# Design review: an antibody Fv against a PTS EIIB type-2 domain

The target was the PTS EIIB type-2 domain-containing protein from Actinomycetes.

Target sequence: MKHVAVVCGAGVATSSVIRKRIEAHYDVRKIDVNVTQATVMDLLSPQFSADAIVTTVTIPTSIGIPQLSGMPLLLGTDSRVTFEALDQLLGFTSRREDPQA

Starting Fv: VH: QVQLQQSGPRLVRPSQTLSLTCAISGDSVSATGRIWSWIRQSPSRGLEWLGRTSYGYKWSNDYAVSVKSRITVNPDTSRNQFTLQLNSVTPEDTALYYCARLSVPDDDNPSMYWGQGTLVTVSS VL: QSALTQPASVSGSPGQSITISCTGTSSDIGEDAIITWYQQHPDKAPKVLLYYDDIRASGVSSRFSGSKSGNTASLTISGLQAEDQADYHCSSTLSTGVMVFGGGTKLTVL

Folding the sequences together gives this model.
Amino acid sequence: MKHVAVVCGAGVATSSVIRKRIEAHYDVRKIDVNVTQATVMDLLSPQFSADAIVTTVTIPTSIGIPQLSGMPLLLGTDSRVTFEALDQLLGFTSRREDPQA
Amino acid sequence: QVQLQQSGPRLVRPSQTLSLTCAISGDSVSATGRIWSWIRQSPSRGLEWLGRTSYGYKWSNDYAVSVKSRITVNPDTSRNQFTLQLNSVTPEDTALYYCARLSVPDDDNPSMYWGQGTLVTVSS
Amino acid sequence: QSALTQPASVSGSPGQSITISCTGTSSDIGEDAIITWYQQHPDKAPKVLLYYDDIRASGVSSRFSGSKSGNTASLTISGLQAEDQADYHCSSTLSTGVMVFGGGTKLTVL
């Protein structure tokens, strides 16, 4: 099961919005994805792991986990592009994509 | 303090293009985390979202299906404004037009600011 | 004509609670859509009451609350006051980025 960590500098409400949208996106497709809300401090723990981070704040690339902006999901803009990028980071095939097409 | 100041004609003839401008002060049209929208209101149709522009990964636009073939919303970074163009207008386009900004700051609740409104009449 | 259906009018007496519904198809108001509620007094622009289904905008009384279940979003106003007399609108922002409005509800405080 793939794991997505949602990180916001804003209050609990904004990270919950992003989490719910990611969960809904994969639930409709019947794909199991574990989506959690994390703080910047959680990311500093050596035990922290995730397959991708969706964030509204700047996170150092030295953490070594692929990152995407969560701002499109909060604003409701370009969410398709954001979800396509997330699919690629998690290793899912786009529904209509064929690498040899 | 964010302010949105609208300008443009109040009377447009059928088949012409309606053009409105929304000038921004206290913010930048190219700031991320912003949605710049046009919304209109009439007694018969209520509130109607027309379209928006926003800067995220790139500039992107979304338009209401009912006007998608006739509408353009453009940012203008040099004048710090955004515009509405609605082609081929008919009397059904008569409405009170608003521009609006939605913002989601990192540490605050979302906020929305509205322009003062422009009543546009489409008639001969 | 509106993609979202609201009652045209609702009335209540001071101190009562009222609920305004906003209903659409699963593609217009389903689990993935973002619901926003607005209050509009005469001759003024709308102002946001609730973002993201149920998050109150800054300065909005806790008498205003929201919920969403299935294809229906609801705005509840408790402890109704005279100044609550206004038009109330809902909107849904879809995963496509498109936004749709309800037809609006006129609230009368008797």

All structures and effects on binding described here were predicted by computer, and none was measured.

## The VH loops

The first mutant was VH Arg52Tyr, in CDR-H2 (numbering runs sequentially along each chain). The arginine had no assignable contacts, since the starting Fv could not be placed reliably on the target. The mutation was expected to hurt binding. The mutant's placement was also uncertain, leaving no structural explanation, and the start remained the incumbent, the design to beat.

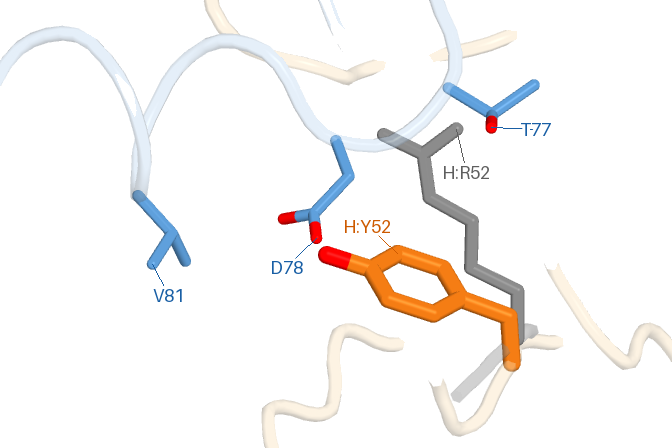
VH Arg52Tyr near target Thr77, Asp78 and Val81, with the old binder laid onto the new pose (old side chain gray, new one orange, target residues blue). These views use one predicted model apiece and draw its polar contacts as dashes; the text counts only contacts that most of the models share.

VH Asn109Pro changed a CDR-H3 residue whose contacts were likewise unknown. It was expected to help, and this mutant became the incumbent. The Fv now took a defined position, although Pro109 made no lasting contact with the target. Proline restricts the backbone, so it may have held the loop in a suitable shape.

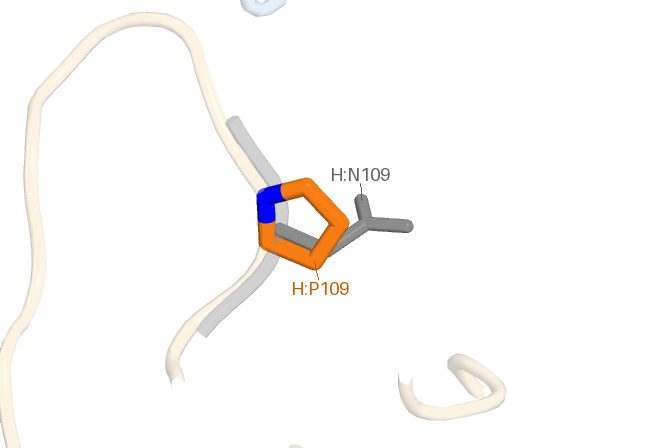
VH Asn109Pro, with no target residue close enough to be drawn.

In CDR-H1, VH Gly33Ile replaced a glycine that grazed target Met71 and Leu75. The change was expected to hurt, and the complex became uncertain again. Despite these hydrophobic neighbors, there may have been too little room for a branched side chain, or the loop may have needed glycine's flexibility.

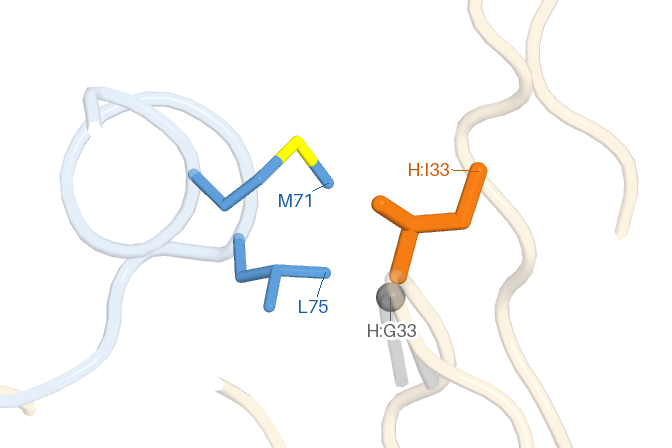
VH Gly33Ile, overlaid on the incumbent's pose beside target Met71 and Leu75.

## The VL loops and the target surface around Leu74

VL Ile34Leu/Tyr52Leu altered two contacts. Ile34 in CDR-L1 rested against target Arg21, while Tyr52 in CDR-L2 lay on target Val17 and Leu74 and hydrogen-bonded to the latter's backbone. The pair was expected to hurt badly, and no reliable binding mode remained. Leucine could supply neither the tyrosine's ring nor its hydroxyl, a plausible cause, though the change at 34 may have contributed.

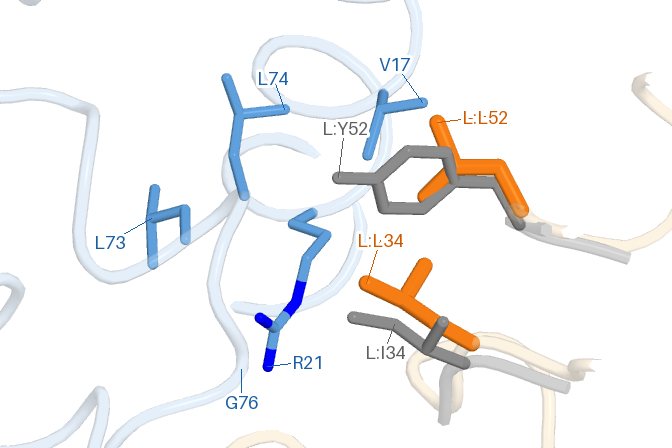
VL Ile34Leu/Tyr52Leu, overlaid on the incumbent's pose with target Val17, Arg21, Leu73, Leu74 and Gly76.

VH Arg52Ser/VL Tyr52Trp exchanged the same tyrosine, along with an arginine that contacted target Thr77 and hydrogen-bonded to the backbone of target Gly76. This mutant was expected to hurt greatly, and its contacts could not be assigned. Both hydrogen bonds were probably at risk, since serine is much shorter than arginine and tryptophan carries its donor in a different place from tyrosine.

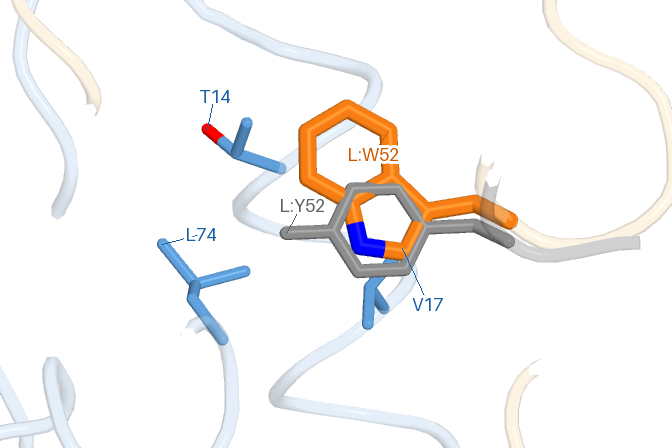
VL Tyr52Trp, overlaid on the incumbent's pose with target Thr14, Val17 and Leu74.

VL Asp32Ser/Gly97Arg involved lighter contacts: Asp32 brushed target Arg21 and Ala24, and Gly97 in CDR-L3 skimmed target Gly76, Thr77 and Asp78. The combination was expected to hurt severely, leaving the Fv without a clear position. An arginine may not have fitted so close to the target loop, and removing a negative charge near Arg21 could have added to the cost.

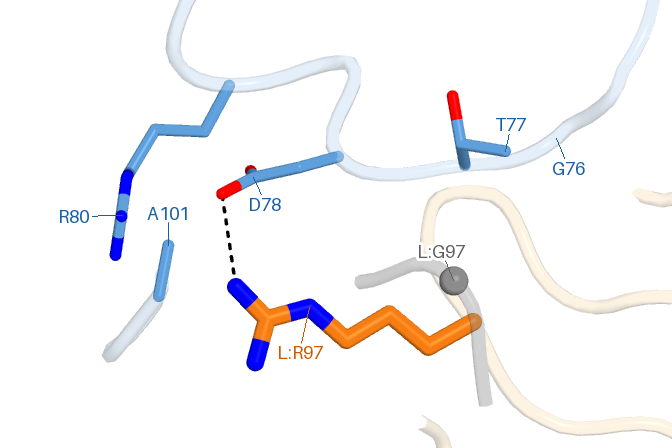
VL Gly97Arg with target Gly76, Thr77, Asp78, Arg80 and Ala101.

VH Ile35Arg/VL Ser95Asp introduced two charges. The isoleucine had leaned on target Leu75, and the serine had formed hydrogen bonds with target Ser79, including one between their backbones. These mutations were expected to hurt a great deal. No trustworthy complex emerged, and a charge against the hydrophobic Leu75 was a likely liability, although its effect could not be separated from the aspartate's.

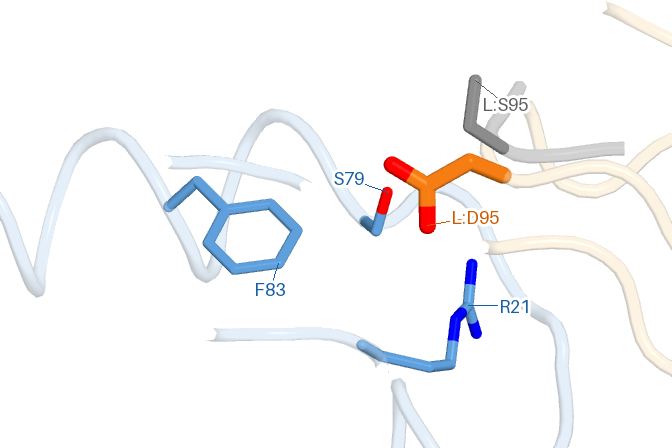
VL Ser95Asp, overlaid on the incumbent's pose with target Arg21, Ser79 and Phe83.

In VH Val104Phe/VL Glu31Arg, the original CDR-H3 valine nestled among target Met71, Leu74 and Leu75, whereas the CDR-L1 glutamate only just reached target Ala24. The mutant was expected to hurt markedly and could not be placed with confidence. Phenylalanine may have overfilled the valine's site, and the charge reversal may also have been unfavorable.

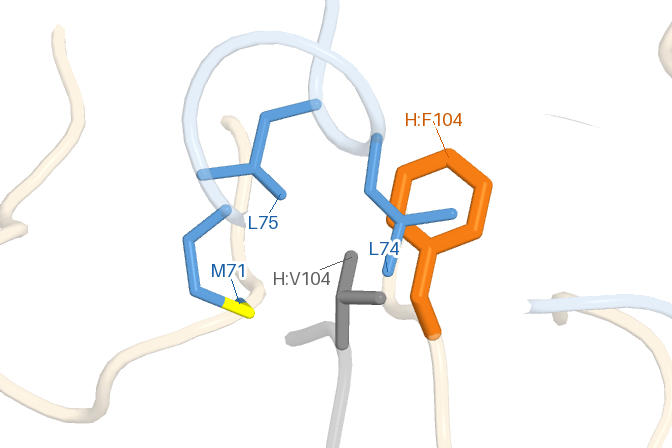
VH Val104Phe with target Met71, Leu74 and Leu75.

## CDR-L3 and its VL neighbors

VL Leu94Ile/Ser95Tyr changed a leucine in glancing contact with target Gly76 and the serine bonded to target Ser79. It was expected to hurt, though the complex stayed well defined. Ile94 kept the light contact, while Tyr95 lay against target Arg80 and made its backbone hydrogen bond there instead. That shift suggested that contact with Arg80 was a poor substitute for the Ser79 bonds.

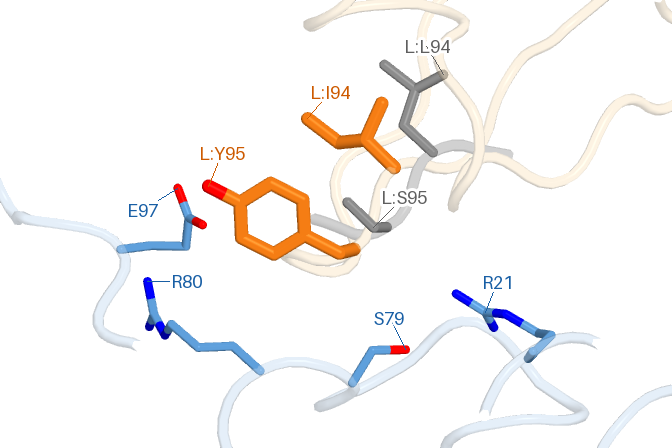
VL Leu94Ile/Ser95Tyr with target Arg21, Ser79, Arg80 and Glu97.

VL Tyr52Arg/Leu94Ile repeated the mutation beside target Gly76 and replaced the tyrosine on target Val17 and Leu74. This pairing was expected to hurt sharply, and it gave no dependable placement. Since Ile94 had been compatible with a defined complex in the previous mutant, suspicion fell mainly on the arginine, a flexible, charged replacement for a ring on a hydrophobic surface.

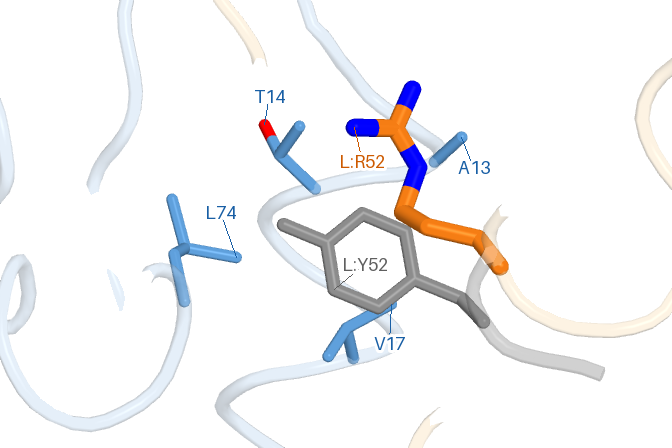
VL Tyr52Arg, overlaid on the incumbent's pose with target Ala13, Thr14, Val17 and Leu74.

Next, VL Ile34Val/Ser95Asn shortened the side chain on target Arg21 and enlarged the one at target Ser79. Together they were expected to hurt badly. The modelled interface was too uncertain to read, but the result suggested that at least one of these sites was sensitive to small changes in shape.

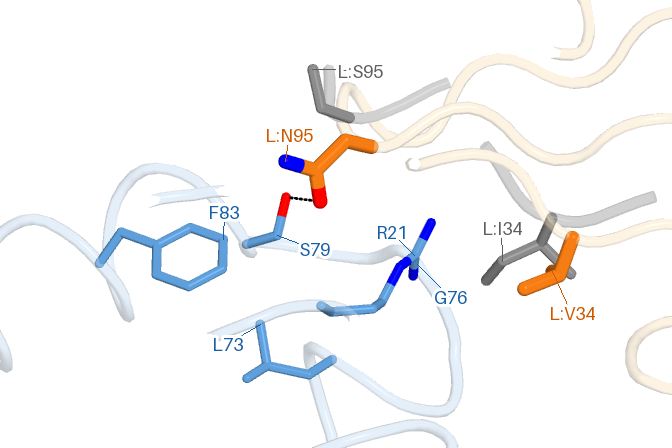
VL Ile34Val/Ser95Asn with target Arg21, Leu73, Gly76, Ser79 and Phe83.

## CDR-H3 between target Val57 and Leu75

VH Asp106Phe/VL Gly97Ser replaced an aspartate lying against target Val57 and the glycine beside target Gly76 to Asp78. The mutant was expected to hurt greatly, and its binding mode was unresolved. Either position may have lacked room, and the hydrophobic Val57 did not necessarily make its surroundings suitable for an aromatic ring.

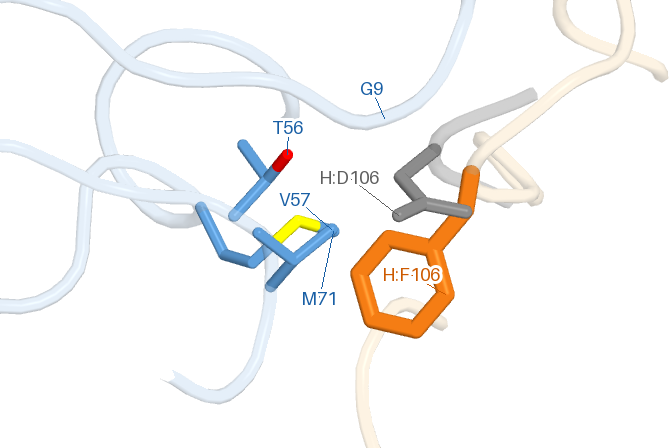
VH Asp106Phe, overlaid on the incumbent's pose with target Gly9, Thr56, Val57 and Met71.

VH Val104Pro changed only the valine that sat among target Met71, Leu74 and Leu75. By itself, it was expected to hurt severely, and the Fv lost its defined position. Proline probably bent the loop or fitted the patch poorly. As with phenylalanine earlier, nonpolar character alone seemed insufficient here.

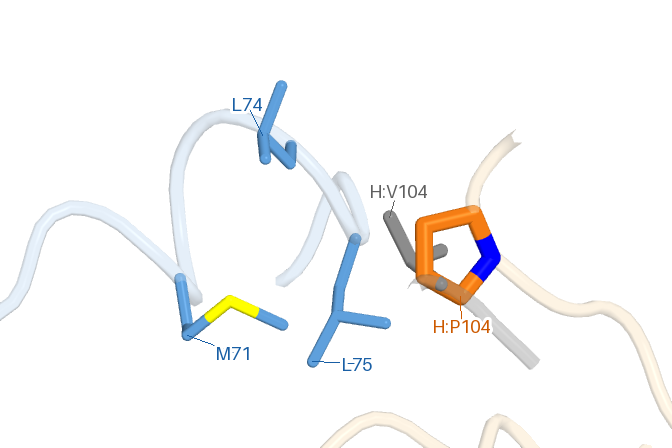
VH Val104Pro, overlaid on the incumbent's pose with target Met71, Leu74 and Leu75.

VH Asp106Glu/VL Ile34Val added one carbon to the residue on target Val57 and removed one from the residue on target Arg21. These changes were expected to hurt a great deal, with no credible complex to inspect. Charge was conserved, which pointed to fit. VL Val34 had now appeared in two poorly ranked mutants, but never alone, so the glutamate could equally have been responsible.

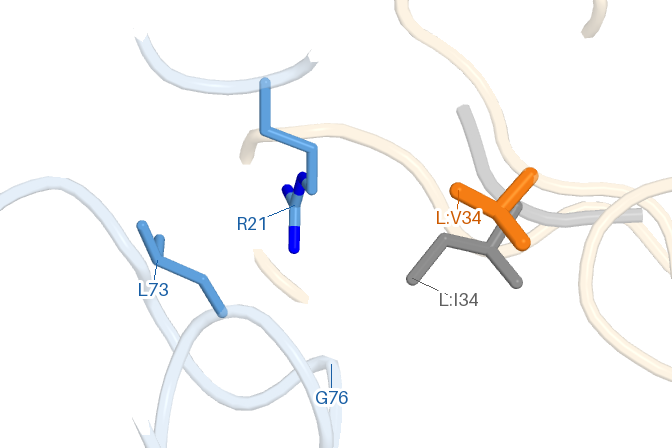
VL Ile34Val, overlaid on the incumbent's pose with target Arg21, Leu73 and Gly76.

With VH Ile35Leu/Asp106Tyr, the residues touching target Leu75 and Val57 changed together. The pair was expected to hurt heavily, and the new contacts could not be established. Phenylalanine, glutamate and tyrosine at 106 had all accompanied large setbacks, consistent with a site suited to a short side chain, although each came with a second mutation.

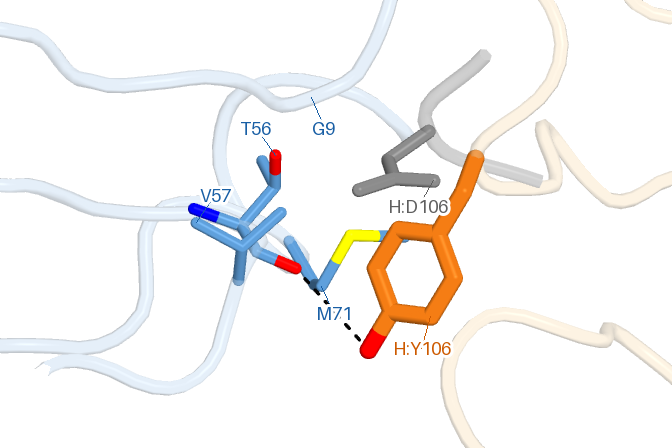
VH Asp106Tyr with target Gly9, Thr56, Val57 and Met71.

## Around target Leu75 and the interface rim

VH Leu102Phe/VL Glu31Pro was made on an incumbent that still carried only VH Asn109Pro. The CDR-H3 leucine had marginal contact with target Leu75, as did the glutamate with target Ala24. The mutant was expected to help greatly and became the incumbent. VH Phe102 now pressed against Leu75, and VL Pro31 settled on target Val28. Turning two loose contacts into closer hydrophobic ones probably explained the gain, though neither mutation could be credited alone.

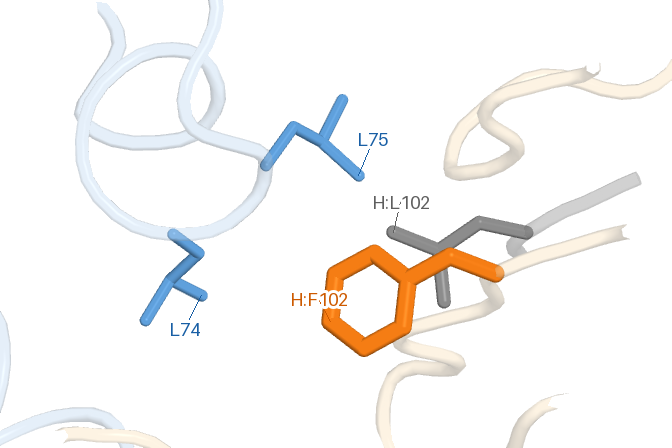
VH Leu102Phe with target Leu74 and Leu75.

On that background, VH Ile35Val/Pro105Ser trimmed the isoleucine on target Leu75 and replaced a CDR-H3 proline with no persistent target contact. The mutations were expected to help, and both were carried forward. Val35 retained the Leu75 contact, and Ser105 lightly touched target Ala10. Elsewhere, VH Asp106 gained a hydrogen bond to target Thr56, while framework VH Asp62 came near target Asp78, a potentially repulsive pairing. Removing the proline may have let Asp106 settle better, or the smaller valine may have eased the fit around Leu75.

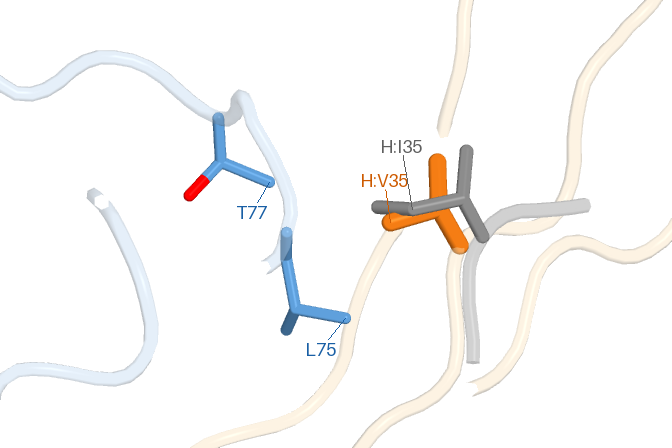
VH Ile35Val with target Leu75 and Thr77.

VH Gly56Asp added a side chain at a CDR-H2 position that had no consistent contact with the target. It was expected neither to help nor to hurt appreciably, so the incumbent stood. The aspartate skirted target Ser69 and Met71, probably too loosely to matter.

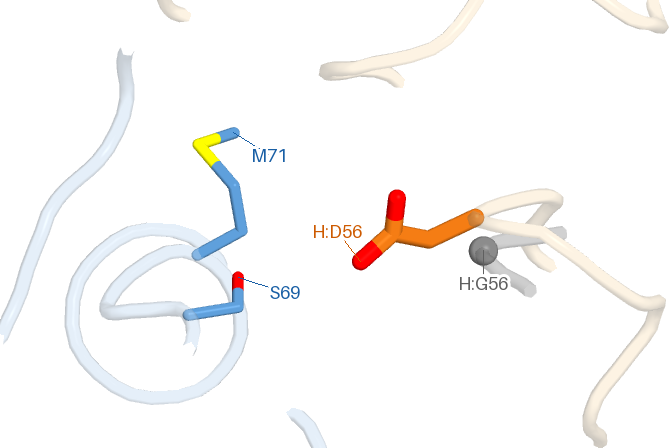
VH Gly56Asp with target Ser69 and Met71.

## The whole interface

The best design carried VH Ile35Val/Leu102Phe/Pro105Ser/Asn109Pro and VL Glu31Pro. It was predicted to bind far better than the start, with a confidently modelled interface.

Final Fv: VH: QVQLQQSGPRLVRPSQTLSLTCAISGDSVSATGRVWSWIRQSPSRGLEWLGRTSYGYKWSNDYAVSVKSRITVNPDTSRNQFTLQLNSVTPEDTALYYCARFSVSDDDPPSMYWGQGTLVTVSS VL: QSALTQPASVSGSPGQSITISCTGTSSDIGPDAIITWYQQHPDKAPKVLLYYDDIRASGVSSRFSGSKSGNTASLTISGLQAEDQADYHCSSTLSTGVMVFGGGTKLTVL

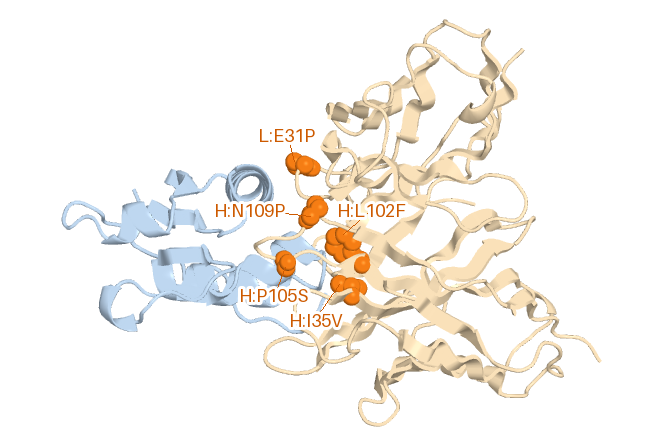
The final complex, with the target pale blue, the binder pale orange and side chains that differ from the start as orange spheres.

The predictions favored closely fitted hydrophobic cover for target Leu74 and Leu75. VH Val35 and Phe102 met Leu75, and the compact VH Val104 met Leu74. VL Tyr52 supplied both a ring against target Val17 and Leu74 and a hydrogen bond to the Leu74 backbone.

Around that patch, they favored a short polar residue at VH 106, where aspartate contacted target Gly9 and Val57 and hydrogen-bonded to target Ala10 and Thr56. Target Arg21 was held by the branched VL Ile34 and a salt bridge from VL Asp32. The small VL Ser95 bonded to target Ser79, flanked by VL Thr93 on target Gly76 and VL Thr96 on target Arg80, while VH Arg52 lay on target Thr77. Proline was favored at VH 109, apparently for loop shape. VL Pro31 arrived in a favorable pair, but its contact with target Val28 was not evident in the final complex.

The predictions argued directly against tyrosine at VH 52, isoleucine at VH 33 and proline at VH 104. With the weaker evidence of paired mutations, they also discouraged replacing VL Tyr52 or Ile34, putting a charge at VH 35, and enlarging VH Val104, VH Asp106, VL Ser95 or VL Gly97.